The starting design is a 126-residue nanobody (VHH) directed at a HIT family protein from Ligilactobacillus acidipiscis. All structures and binding outcomes here come from computation, and none has been measured in an experiment.

Target sequence: MCLFCQIIAHQIPSYKIWEGETTLIILDNAQDMNYHMLIMPKKHVTNIMACDQETLSHLIKVIQMISNHCIDHGFTGVNILNANGKAAGQLIQHLHFHLLARKNGWY

Starting nanobody: QVQLQESGGGLVQAGGSLRLSCAASGSLSGYNNVGWYRQAPGKEREFVAGIVMGRFPDYADSVKGRFTISRDNAKNTVYLQMNSLKPEDTAVYYCAVGRTLRGDDLGKGEEDYDYWGQGTQVTVSS

Residues are numbered sequentially along each chain, not by an antibody scheme. The binder's CDR3 lies along the target strand I17–E19 and reaches M65 and H69 on a helix. CDR2 covers the target's I17, Y35, H69, H73 and F75, while N32 in CDR1 hydrogen bonds to the backbone of target K16. Each step makes substitutions in the binder, starting from the parent, the best design up to that point.

## Step 1: M53L+F56W

In CDR2, M53 rests against target I17 and H69 and makes a backbone hydrogen bond to Y35. F56 lies against target Y35, H69, H73 and F75. With M53L+F56W, predicted affinity falls sharply, and the parent stays. No reliable binding pose emerges. A branched leucine or a larger ring may fit this patch poorly, but their effects cannot be separated.

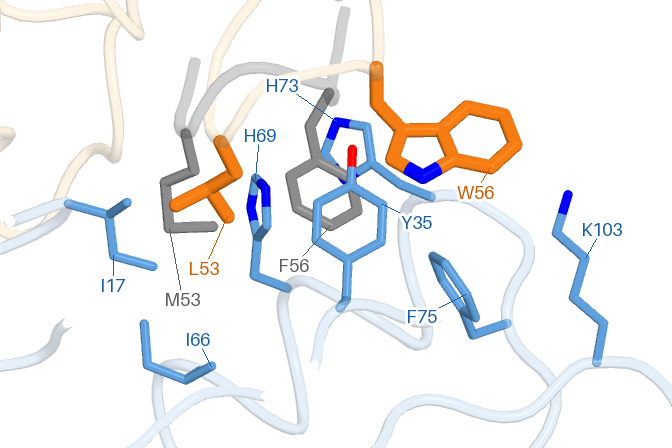
M53L+F56W near target I17, Y35, H69, H73 and F75, with old side chains gray, new ones orange and target residues blue. These views use one predicted model apiece and draw its polar contacts as dashes; the text counts only contacts that most of the models share.

## Step 2: P57T+D104E

P57 in CDR2 makes a backbone hydrogen bond to target H73, and D104 in CDR3 leans on target M65. Predicted affinity improves over the parent, and both substitutions are carried forward. T57 only grazes H73, while E104 keeps M65 and forms a salt bridge with target K61. Glutamate's extra length probably brings the charge within reach of the lysine, although T57 may also contribute.

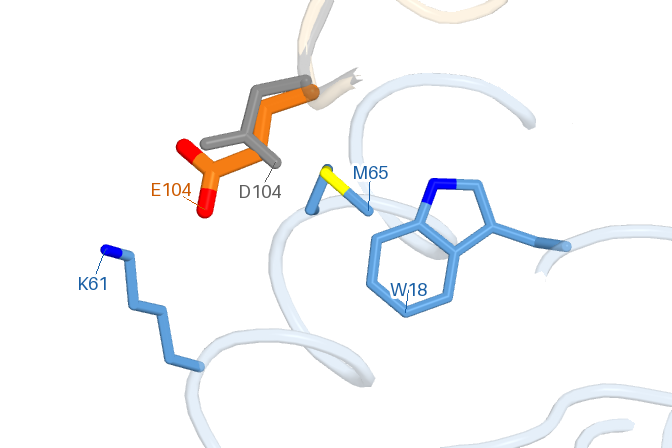
D104E with target W18, K61 and M65.

## Step 3: R99K

R99 in CDR3 just brushes target K16. The R99K variant is predicted to bind about as strongly as the parent, which is retained. K99 has the same marginal contact, so exchanging one long, positive side chain for another apparently matters little here.

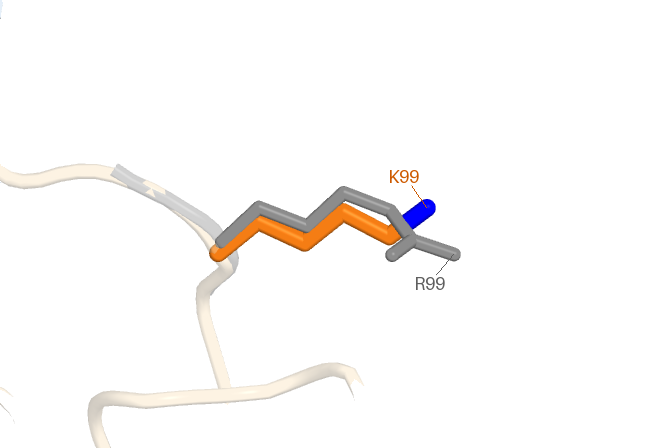
R99K, with no target residue close enough to be drawn.

## Step 4: R55V

R55 in CDR2 sits against target Y35. With R55V built in, the target is expected to find the binder neither tighter nor looser, and R55 remains. Valine still touches Y35, suggesting that this contact needs neither arginine's charge nor its length.

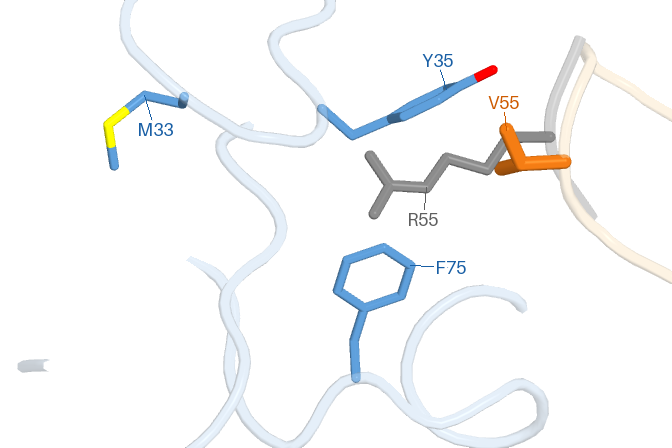
R55V with target M33, Y35 and F75.

## Step 5: F56R+L101N

F56 now nestles among target Y35, H69, C70, H73 and F75. L101 in CDR3 pairs its backbone with target I17 and E19 and rests on W18. Following F56R+L101N, modelled binding is severely impaired, and both are dropped. The binder has no well-defined placement. Each substitution puts a polar group against aromatic surface in place of a hydrophobic one, so either could be responsible.

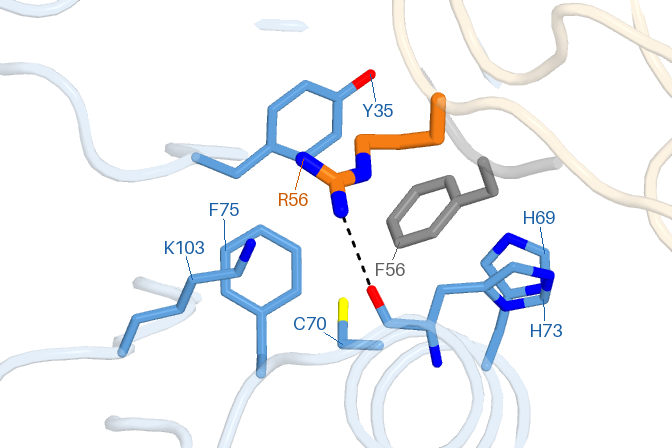
F56R with target Y35, H69, C70, H73 and F75.

## Step 6: D58G+T100S

D58 in CDR2 touches and hydrogen bonds to target H73. T100 in CDR3 hydrogen bonds to the backbone of target K16 and lies against K16, W18 and E19. Predicted affinity drops steeply, leaving the parent in place. The pose becomes uncertain. Glycine removes the carboxylate and serine removes a methyl group, which may weaken the grip of both loops at once.

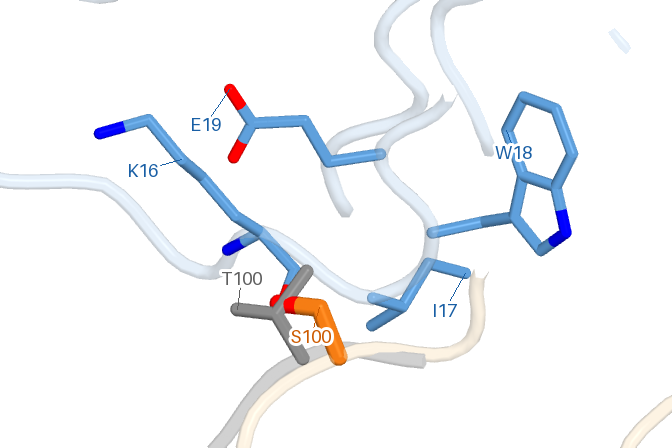
T100S with target K16, I17, W18 and E19.

## Step 7: T100L+G103Y

T100 holds the target strand with its hydrogen bond to K16, and G103, also in CDR3, makes a backbone hydrogen bond to target W18. Computed affinity is greatly diminished, and neither substitution is kept. Y103 preserves the W18 bond and L100 touches K16 through E19, but leucine has no hydroxyl to offer K16. The binder's L101 also loses its backbone bond to I17. Added bulk at either position may disturb the pairing of loop and strand.

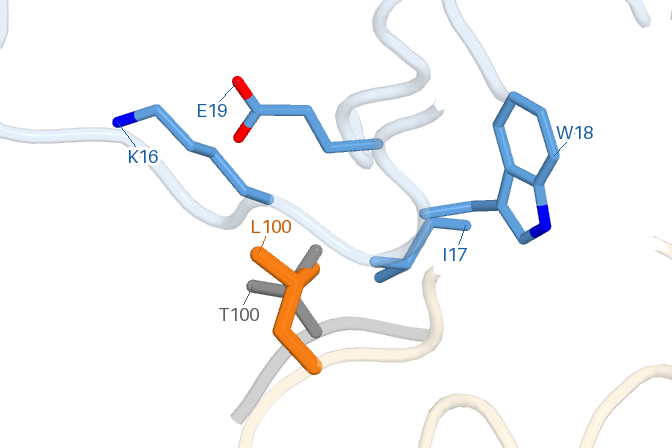
T100L with target K16, I17, W18 and E19.

## Step 8: R102P+L106P

In CDR3, R102 only skims target W18 and E19, while L106 lies against M65 and H69. The variant is predicted to bind far less strongly than the parent and is discarded. No dependable pose is found. Proline restricts the backbone and lacks an amide hydrogen, so these substitutions could reshape the loop as well as remove leucine's contact with the helix.

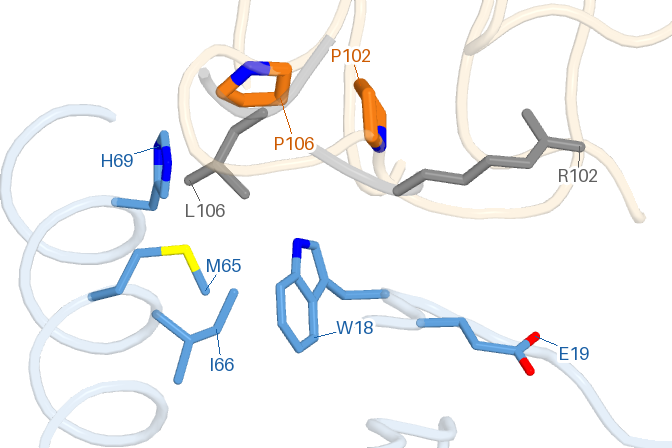
R102P+L106P with target W18, E19, M65, I66 and H69.

## Step 9: R99Y+L101Y

R99 has only its glancing contact with target K16, whereas L101 pairs with the target strand and rests on W18. The target is expected to find this variant a much looser partner, so the parent continues. The binder has no convincing placement. Position 101 is the likelier cause, being more closely engaged, but this pair alone cannot show that.

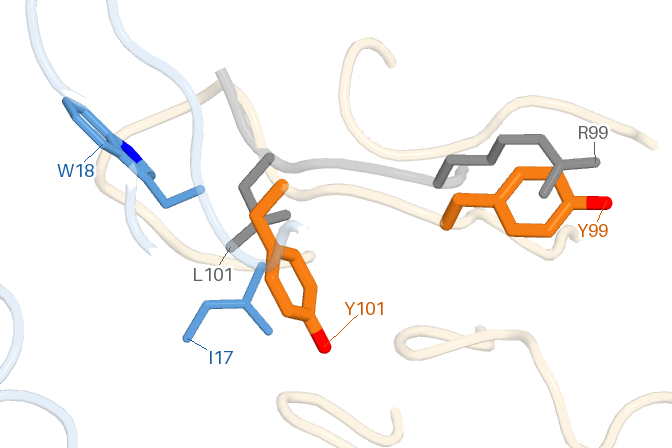
R99Y+L101Y with target I17 and W18.

## Step 10: L101Y

This time only L101 changes, the residue lying on target W18 with its backbone bonded to I17 and E19. Following L101Y, modelled binding is badly impaired, and leucine stays. Again there is no reliable pose, so L101Y is enough to account for step 9. A rigid ring may not fit where leucine does while the backbones remain paired.

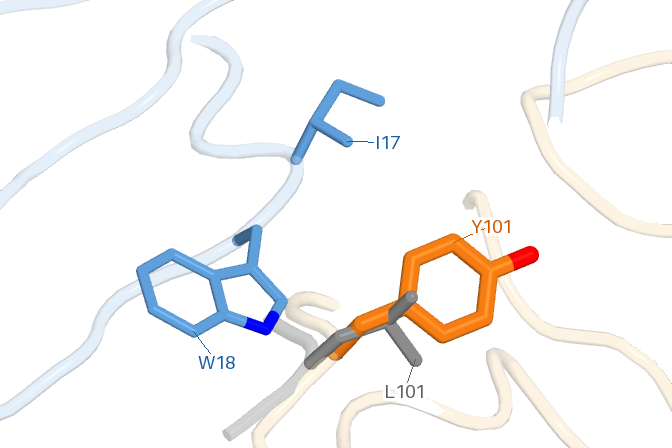
L101Y with target I17 and W18.

## Step 11: G30R+R55I

G30 in CDR1 has no lasting contact with the target, and R55 touches target Y35. With G30R+R55I, predicted affinity rises, and the variant becomes the parent. R30 makes no consistent contact either, but I55 reaches target F75 as well as Y35. Isoleucine is one carbon larger than the valine of step 4 and plausibly covers these rings better, though an indirect effect of R30 cannot be excluded.

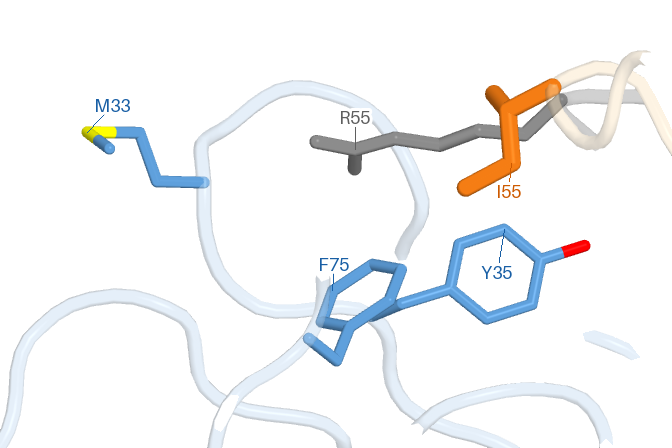
R55I with target M33, Y35 and F75.

## Step 12: S29V+L106E

S29 in CDR1 makes no persistent target contact, while L106 covers target M65 and H69. Computed affinity is far below the parent's, and both are set aside. The pose is no longer well defined. Burying a charge against methionine is the likely cost, although S29V could also alter CDR1.

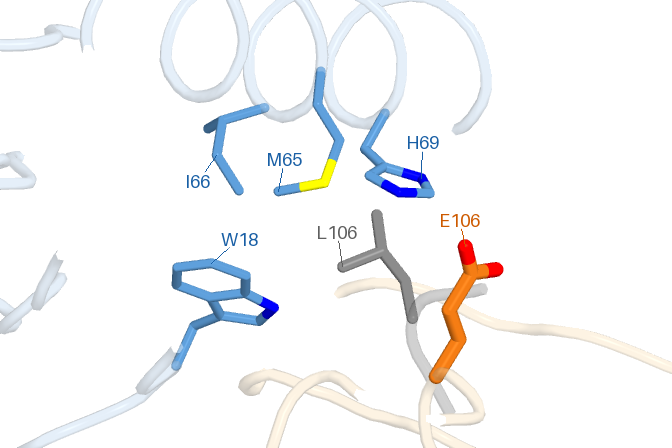
L106E with target W18, M65, I66 and H69.

## Step 13: V52N

V52 in CDR2 makes only faint contact with target H69. The V52N variant is predicted to bind more strongly than the parent and replaces it. N52 hydrogen bonds to H69, which valine's side chain cannot do, and this probably explains the gain. Elsewhere in the binder, M53 loses contact with H69 and N32 regains its bond to the backbone of target K16.

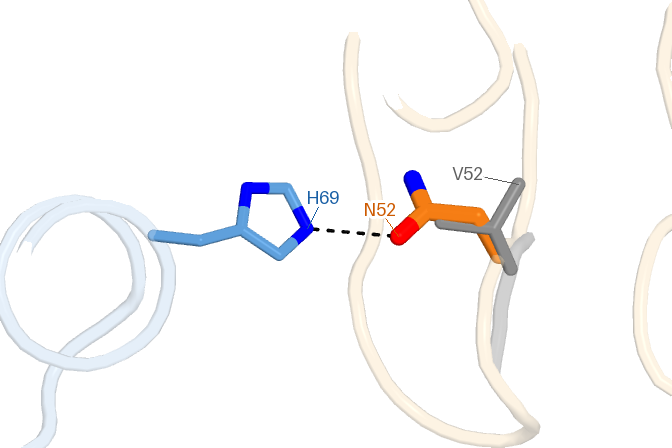
V52N with target H69.

## Step 14: N32I+L106T

N32 now touches and hydrogen bonds to target Y15, besides bonding to the K16 backbone. L106 still covers target M65 and H69. The target is expected to find this variant a far looser partner, and it goes no further. I32 touches only I17, a contact that the binder's T100 loses. T106 touches and hydrogen bonds to H69 but gives up M65. The new bond apparently cannot offset the losses at the two positions.

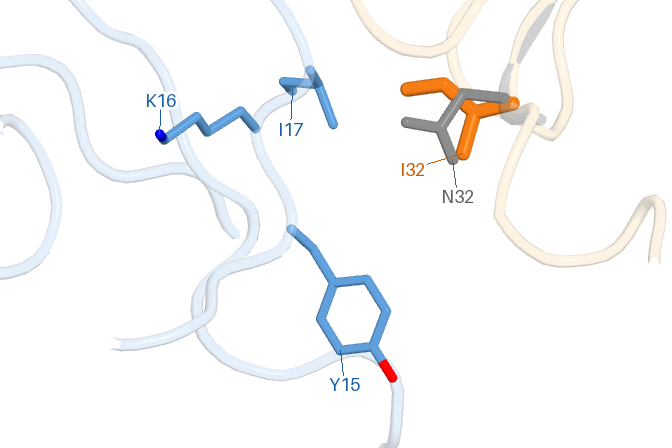
N32I with target Y15, K16 and I17.

## Step 15: F56M+T100S

F56 sits among target Y35, H69, C70, H73 and F75, and T100 spans K16 through E19 while bonding to the K16 backbone. Following F56M+T100S, modelled binding is impaired, so the parent stands. M56 keeps all of phenylalanine's neighbors, but S100 touches only I17, without the K16 bond, and the binder's N32 loses Y15. Threonine's methyl may help position its hydroxyl, though losing the ring at 56 could also matter.

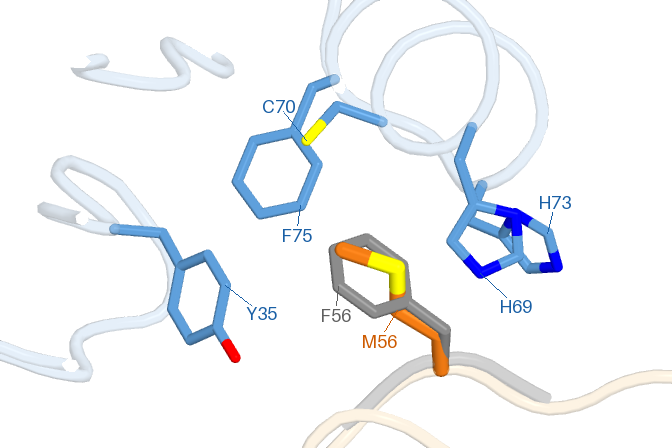
F56M with target Y35, H69, C70, H73 and F75.

## Step 16: T57H+L101R

T57 makes a backbone hydrogen bond to target H73 in this parent, and L101 pairs with target I17 and E19 beside W18. With T57H+L101R, predicted affinity falls steeply, and neither is adopted. No trustworthy pose remains. A long, charged side chain probably suits position 101 poorly, in line with the other replacements there, but T57H is not tested alone.

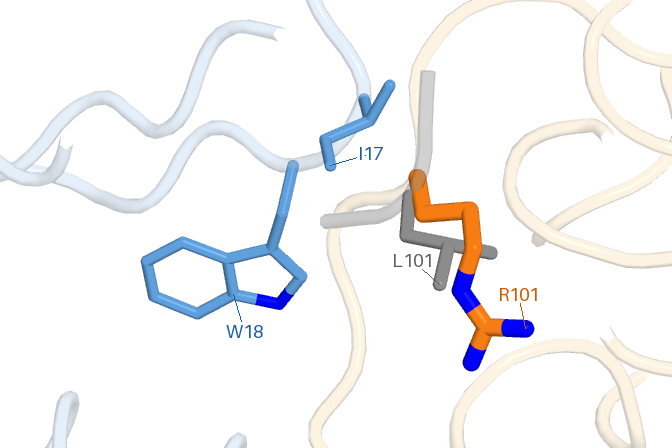
L101R with target I17 and W18.

## The resulting design

The best design overall comes from step 13 and carries G30R+V52N+R55I+P57T+D104E. It is predicted to bind far better than the starting design, with a confidently modelled interface.

Final nanobody: QVQLQESGGGLVQAGGSLRLSCAASGSLSRYNNVGWYRQAPGKEREFVAGINMGIFTDYADSVKGRFTISRDNAKNTVYLQMNSLKPEDTAVYYCAVGRTLRGEDLGKGEEDYDYWGQGTQVTVSS

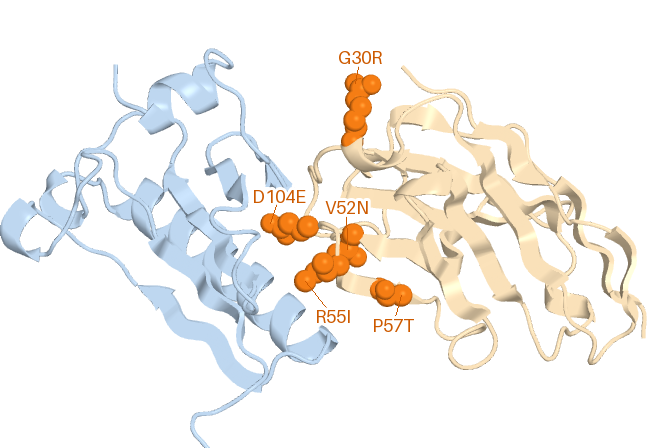
The whole final complex, with the target pale blue, the binder pale orange and side chains that differ from the start as orange spheres.

## What the target wants

Along the target's Y15–E19 stretch, the predictions favor precise hydrogen bonding. The binder's N32 and T100 supply small polar side chains, and L101 and G103 bond through their backbones. Leucine at 101 also covers target W18, and every variant replacing it loses a reliable pose.

Around target I17, Y35 and F75, the predictions favor hydrophobic side chains in CDR2: M53, I55 and the ring of F56. The target's histidines take polar partners, with N52 bonding to H69, and D58 and the T57 backbone to H73. Farther along the helix, L106 covers target M65 and H69, and E104 reaches target K61.

The predictions argue against tyrosine at 101 most directly. With less certainty, since these changes come in pairs, they also disfavor polar or charged replacements for F56, L101 and L106, extra bulk at 56, 100 or 103, prolines at 102 and 106, and removing the hydrogen bonds of N32, D58 or T100.